The target is a transporter from Spirochaetota.

Target sequence: MNNPLHGITLENLLIRLVDYYGWDGLFERLQLQCFYNDPSIKSSLKFLRKNLWARTKLENIYLDLEYYLNEESRR

Starting binder: SPVADLRNQIALLKSNIKEGYGYVPKAKREVAEAEAIAGGDGSDDEQAQLEKSKRRLRLMKLLIRVNKEWLVEAKQELAEAIVAANQ

The predicted pose of the binder on its target:
């Protein structure tokens, strides 16, 4: 029952990624059109909720960031 | 269904690519206009606008390239999903 995304909403996951990378940095890591044209949390959530394939890619980026930050804290 | 979801994904990716190609000429004109305004010795604001326009063009080309790669992958996944549904 280990779900690494347990307890995090899609909205909070996206907010954390935007805070860390900025919209430009997030787009450079995941080339979704909603991160390029007038990006916002609201518009991006609408897209991600409709498009599981894109949501899955975003969640993997979040997991990679969590792994990276955990490795940084162990140094 | 997996097949229906993949068909919708493919349609969206095709639309993104088509829209991207429609934007590239405009983005190129914006770079050219910003180059003419900034020249080699433009103000800090003019140089910043030039760099911003160059970046917009680069990112649109990146969007087109990556969405094409995703389209190839989604088509392959669709072919596999159709085979699985027929078993």
């Amino acid at each position: 029952m280990n779900n690494p995304l347990h307890g995090i909403t899609l909205e909070n996951l996206l907010i954390r990624l935007v805070d860390y990378y900025g919209w430009d940095g997030l787009f450079e890591r995941l080339q979704l059109q909603c991160f390029y044209n007038d990006p916002s949390i609201k518009s991006s959530l609408k897209f991600l909720r409709k498009n599981l394939w894109a949501r899955t890619k975003l969640e993997n980026i979040y997991l990679d960031l969590e792994y990276y930050l955990n490795e940084e804290s162990r140094r | 269904s997996p097949v229906a979801d993949l068909r919708n994904q493919i349609a969206l990716l095709k639309s993104n690519i088509k829209e991207g190609y429609g934007y590239v000429p405009k983005a190129k004109r914006e770079v050219a206009e910003a180059e003419a305004i900034a020249g080699g010795d433009g103000s800090d604001d003019e140089q910043a606008q030039l760099e911003k326009s160059k970046r917009r063009l680069r990112l649109m080309k990146l969007l087109i390239r990556v969405n094409k790669e995703w389209l190839v992958e989604a088509k392959q996944e669709l072919a596999e999903a159709i085979v699985a549904a027929n078993q």

All structures and binding effects described here are computed by a model, not measured in the lab.

## Asn67Thr

Asn67, on the binder's second helix, hydrogen bonds to the backbone of target Gln31. What happens with threonine in its place?

Result: Predicted affinity is far lower, and the starting design stays. The mutant has no reliable binding pose, but a likely reason is that threonine is too short to reach the same backbone partner.

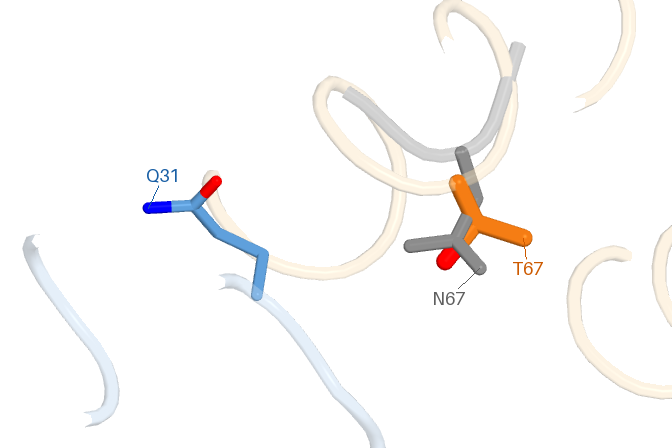
Asn67Thr overlaid on the earlier pose near target Gln31, with the old side chain gray, the new one orange and the target's residues blue. The close-ups each come from a single predicted structure, whose polar contacts are dashed; the text goes by what most predictions agree on, which may be fewer bonds.

## Arg56Ile

The backbone of Arg56, also on the second helix, hydrogen bonds to target Tyr36. How does a branched, nonpolar isoleucine fare here?

Result: Computed binding goes down sharply, so arginine remains. The model cannot place this mutant with confidence, and the backbone bond alone does not explain why the side chain matters.

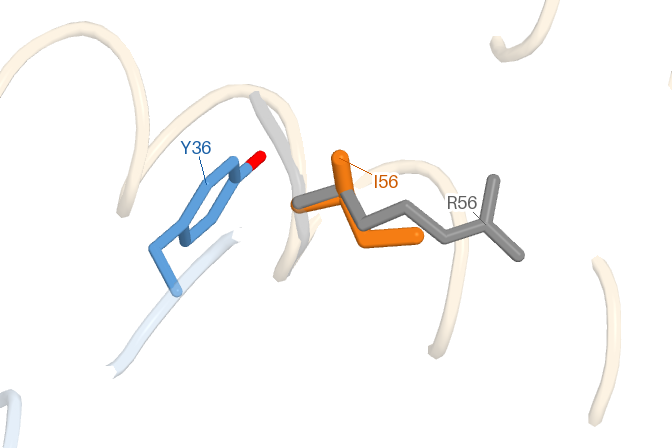
Arg56Ile superimposed on the earlier pose, beside target Tyr36.

## Asn16Ser

On the binder's first helix, Asn16 rests against target Gln33. What does the smaller serine do?

Result: The mutant is a better predicted binder and becomes the best design so far. Ser16 only grazes Gln33, while binder Glu19 now packs against it. The shorter side chain may leave its neighbor room to settle in.

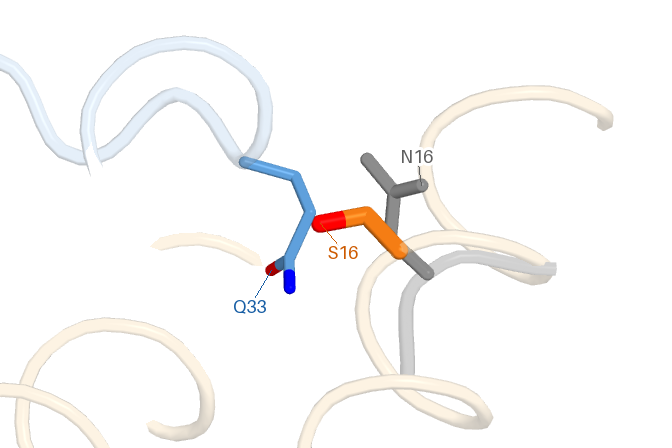
Asn16Ser next to target Gln33.

## Arg55Asp

Arg55, on the second helix, lies against target Asp24 and forms salt bridges with it and Glu28. What if aspartate reverses the charge?

Result: Predicted affinity is about the same, and the replacement is not kept. Asp55 makes no lasting contact with the target, which suggests the salt bridges add little in this design.

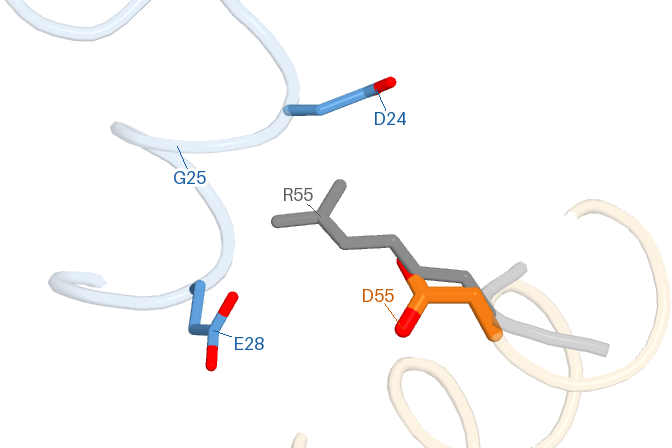
Arg55Asp with target Asp24, Gly25 and Glu28.

## Tyr23Met

Tyr23, on the first helix, hydrogen bonds to target Asn37. How does methionine, with neither ring nor hydroxyl, compare?

Result: Computed binding is essentially unchanged, and tyrosine stays. Met23 loses the bond and only brushes target Gln33 and Tyr36, so the link to Asn37 seems dispensable at this stage.

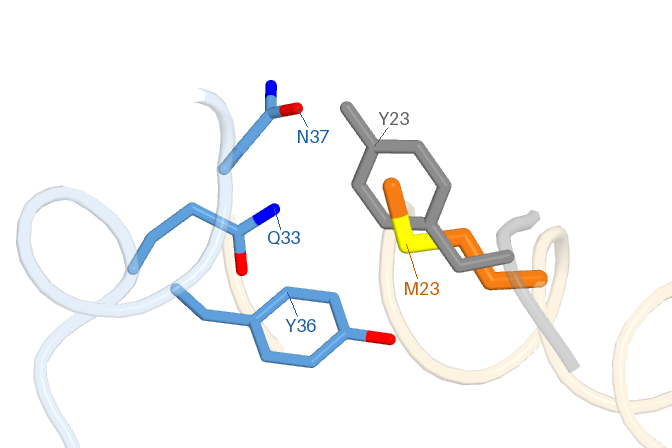
Tyr23Met with target Gln33, Tyr36 and Asn37.

## Trp70Ser

Trp70, on the second helix, sits against target Leu30, Gln31, Leu32, Trp53 and Lys57. What follows when it becomes a small, polar serine?

Result: This is a much poorer predicted binder, and it is set aside. No dependable pose emerges. Serine presumably cannot cover the broad, largely nonpolar surface that tryptophan buries.

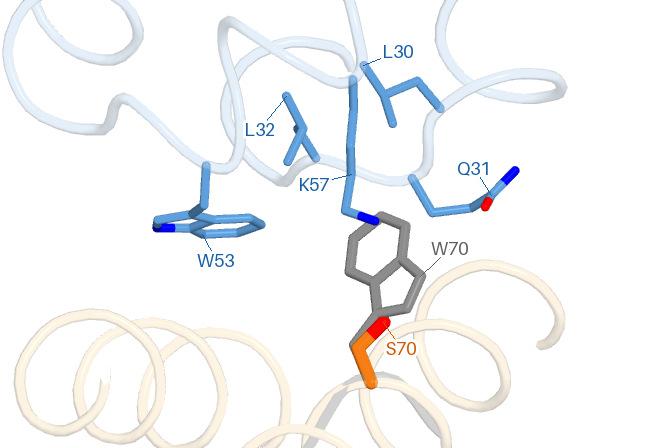
Trp70Ser overlaid on the earlier pose, among target Leu30, Gln31, Leu32, Trp53 and Lys57.

## Leu63Val

Leu63, on the second helix, contacts target Phe27, Gln31 and Gln33. What is the effect of valine, still nonpolar but a carbon shorter?

Result: Predicted affinity is much lower, so leucine is retained. Val63 touches Phe27 and Gln31 but not Gln33. Some contacts form elsewhere, while binder Glu19, Leu62 and Trp70 lose their packing with target Gln33, Gln31 and Leu30, respectively. Leucine's reach probably helps seat the surrounding interface.

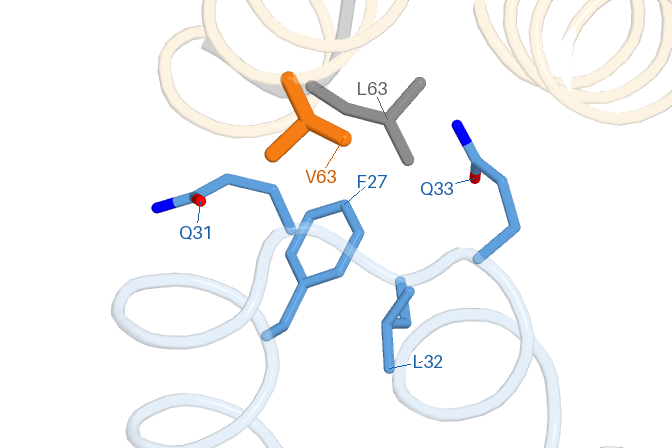
Leu63Val with target Phe27, Gln31, Leu32 and Gln33.

## Leu59Asn

Leu59, a turn earlier on the same helix, lies against target Phe27 and Glu28. What does asparagine, similar in size but polar, do there?

Result: Computed binding goes up, and the replacement is carried forward with Ser16. Asn59 keeps both contacts, also meets target Tyr36, and hydrogen bonds to Glu28. An amide likely suits this spot because it can lie against aromatic rings while offering the nearby acid a partner.

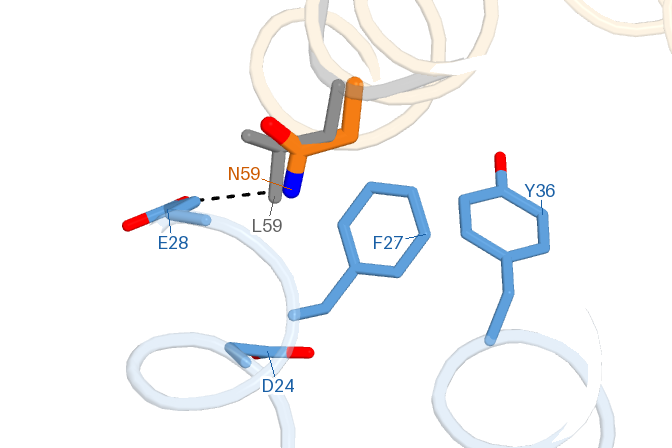
Leu59Asn with target Asp24, Phe27, Glu28 and Tyr36.

## Leu62Gln

Nearby on the second helix, Leu62 packs against target Gln31. How does an amide, this time glutamine, fare at this position?

Result: The mutant is a far poorer predicted binder and is dropped. Gln62 still touches Gln31 and hydrogen bonds to the backbone of target Glu28, but the binder's first helix loses contacts with target Gln33 and Asn37. The new bond may not repay those losses and the cost of stripping water from an amide.

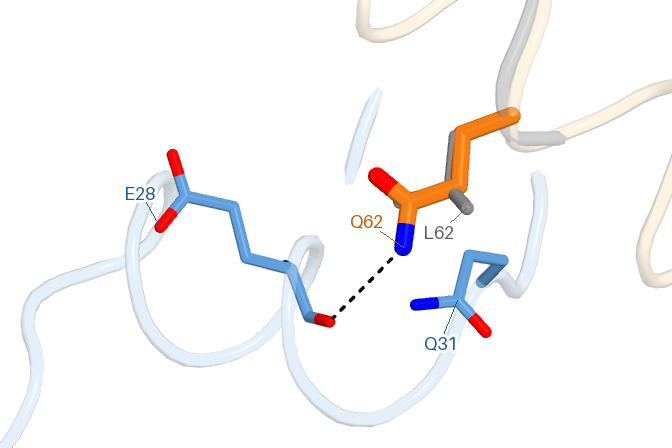
Leu62Gln beside target Glu28 and Gln31.

## Met60Trp

Met60, on the second helix, leans on target Tyr36. What happens with the bulkier tryptophan?

Result: Predicted affinity is lower, and tryptophan is not adopted. Trp60 both touches Tyr36 and hydrogen bonds to it, but binder Arg56 loses its hold on that residue, and binder Tyr23 stops packing against target Asn37. The large ring appears to make its contacts at its neighbors' expense.

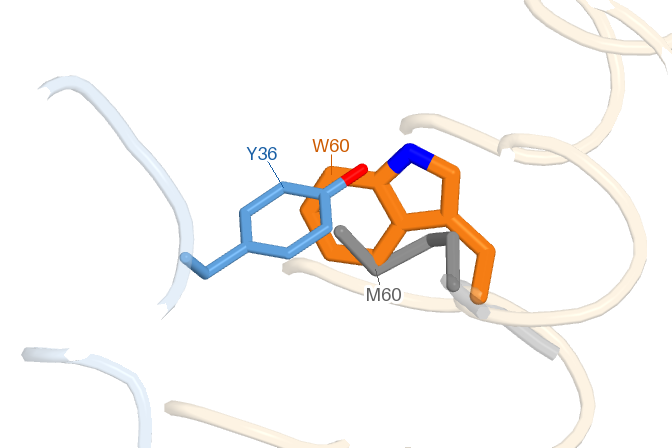
Met60Trp next to target Tyr36.

## Arg56Phe

In the best design so far, binder Arg56 packs against target Tyr36 as well as bonding to it through its own backbone. What if phenylalanine offers that tyrosine an aromatic partner?

Result: Computed binding goes down steeply, and arginine stays. As with isoleucine, the pose is too uncertain to read. Together, these mutants suggest that the position needs arginine's flexibility, length or charge.

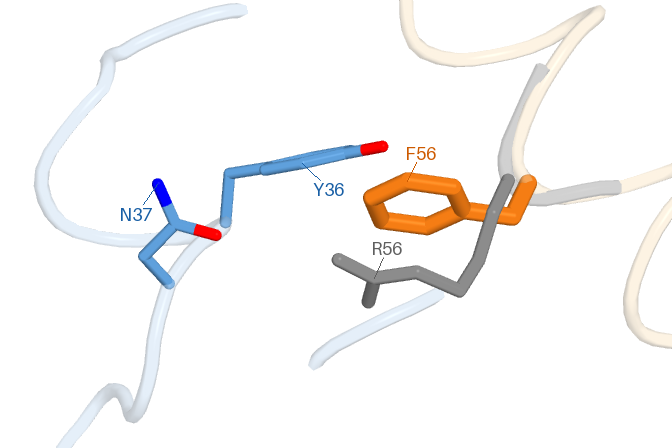
Arg56Phe superimposed on the earlier pose, with target Tyr36 and Asn37.

## Leu13Tyr

Leu13, on the first helix, makes only glancing contact with target Trp53. How does the larger tyrosine compare?

Result: Predicted affinity is far lower, so leucine remains. Tyr13 packs against Trp53, and binder Leu12 and Leu63 gain contacts too. However, binder Arg56 lets go of target Tyr36, and binder Tyr23 no longer packs against target Asn37. Added bulk may tilt the binder away from that part of the site.

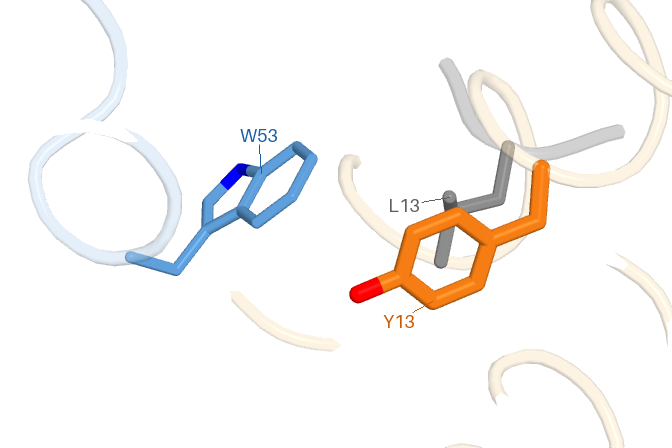
Leu13Tyr beside target Trp53.

## Asn59Ser

Binder Asn59 touches target Phe27, Glu28 and Tyr36 and hydrogen bonds to Glu28. What does serine, also polar but shorter, do in its place?

Result: It gives a poorer predicted binder, and asparagine is kept. Ser59 still meets both aromatic rings but loses Glu28. Since neither serine nor leucine makes the hydrogen bond, asparagine's advantage probably lies in having a donor that reaches far enough.

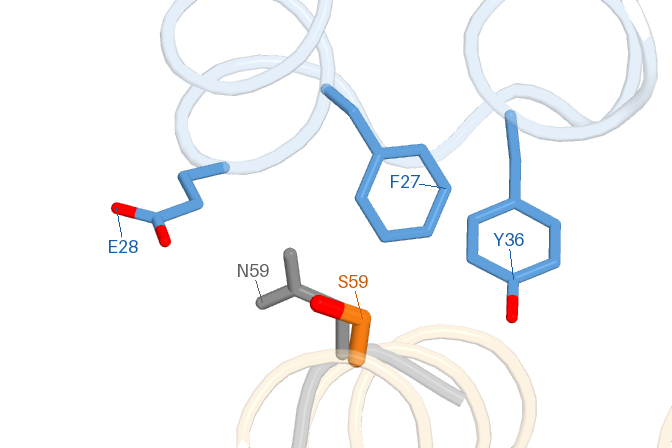
Asn59Ser with target Phe27, Glu28 and Tyr36.

## Glu46Asp

Glu46, early in the second helix, has no persistent contact with the target. Does shortening it to aspartate change anything?

Result: Computed binding holds roughly level, and glutamate stays. Asp46 also remains clear of the target and carries the same charge, which likely explains the tie. Binder Ser16 and Glu19 lose contacts with target Gln33 at no evident cost.

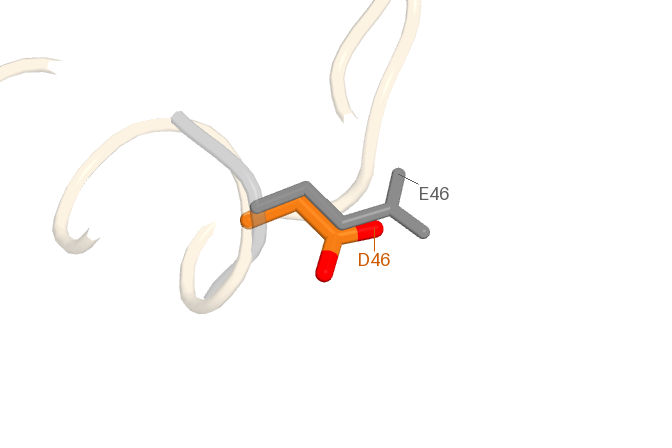
Glu46Asp, with no target residue near enough to draw.

## Trp70Tyr

Binder Trp70 spans target Leu30, Gln31, Leu32, Trp53 and Lys57. How does tyrosine, a smaller aromatic residue, fare on this surface?

Result: The mutant is a much poorer predicted binder, so tryptophan is retained. Tyr70 keeps Trp53 and Lys57 but loses the target loop from Leu30 to Leu32. Along with the serine mutant, this suggests that bridging the patch takes tryptophan's full double ring.

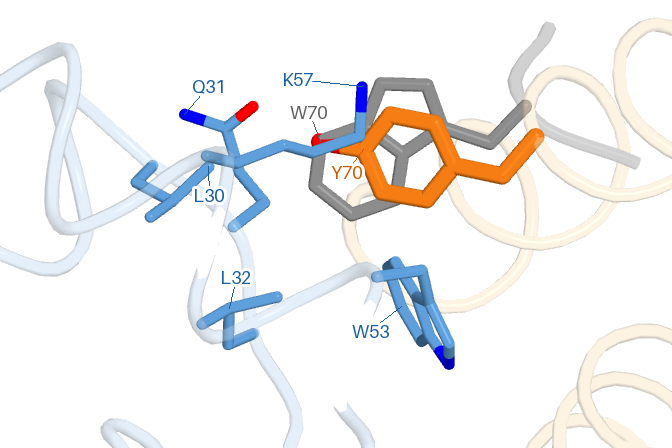
Trp70Tyr among target Leu30, Gln31, Leu32, Trp53 and Lys57.

## Arg55His

Binder Arg55 still rests on target Asp24 and forms salt bridges with it and Glu28. What happens with histidine, which is shorter and mostly uncharged?

Result: Predicted affinity is lower, and arginine remains. His55 scarcely reaches either acid, binder Asn59 loses its bond and packing with Glu28, and binder Arg56 stops packing against target Tyr36. Lost charge alone is an unlikely cause, since aspartate was tolerated. That mutant still had Leu59, so the cost here may come from disturbing Asn59.

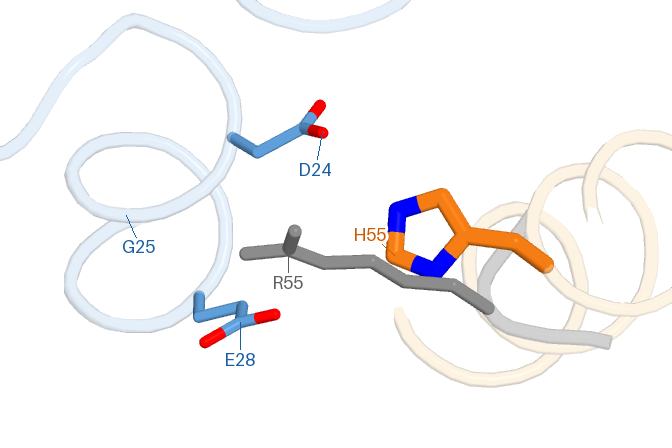
Arg55His with target Asp24, Gly25 and Glu28.

## Met60Ala

Binder Met60 lies against target Tyr36. What if it is trimmed to alanine?

Result: Computed binding goes up, and the replacement is kept. Ala60 hardly contacts Tyr36. Binder Tyr23 now packs against and hydrogen bonds to target Gln33, taking over from binder Ser16 and Glu19, and binder Leu12 meets target Phe27. Given the drop with tryptophan, a small residue here plausibly lets the rest of the interface fit better.

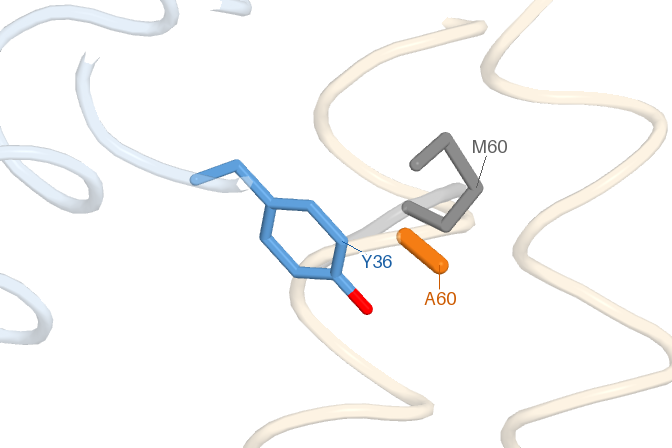
Met60Ala next to target Tyr36.

## The final design

The best design overall combines Asn16Ser, Leu59Asn and Met60Ala. Its predicted affinity is far higher than that of the starting binder, and its interface is modelled with confidence.

Final binder: SPVADLRNQIALLKSSIKEGYGYVPKAKREVAEAEAIAGGDGSDDEQAQLEKSKRRLRNAKLLIRVNKEWLVEAKQELAEAIVAANQ

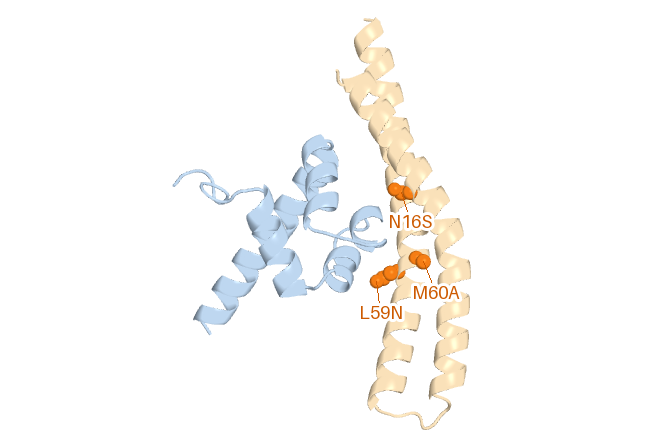
The final complex, with the target pale blue, the binder pale orange and the side chains from Asn16Ser, Leu59Asn and Met60Ala as orange spheres.

## What this target wants from a binder

The predictions favor an interface carried mainly by the binder's second helix. Tryptophan at position 70 bridges the target's Leu30 to Leu32 loop and its helical Trp53 and Lys57, while asparagine at 67 bonds to the backbone of target Gln31. Leucines at 62 and 63 together cover target Phe27, Gln31 and Gln33. Asparagine at 59 reaches target Glu28, and arginine at 56 holds target Tyr36. Alongside Asn59, arginine is preferred to histidine at 55.

Small side chains are favored at binder positions 16 and 60, serine and alanine respectively, and leucine is preferred to tyrosine at 13, opposite target Trp53. Positions 23 and 46 each tolerate the one replacement tried.

The predictions argue against shortening binder residues 59, 63, 67 or 70, putting a nonpolar residue at 56 or glutamine at 62, and adding large rings at 13 or 60. A new local contact can come with lower predicted affinity when contacts elsewhere give way.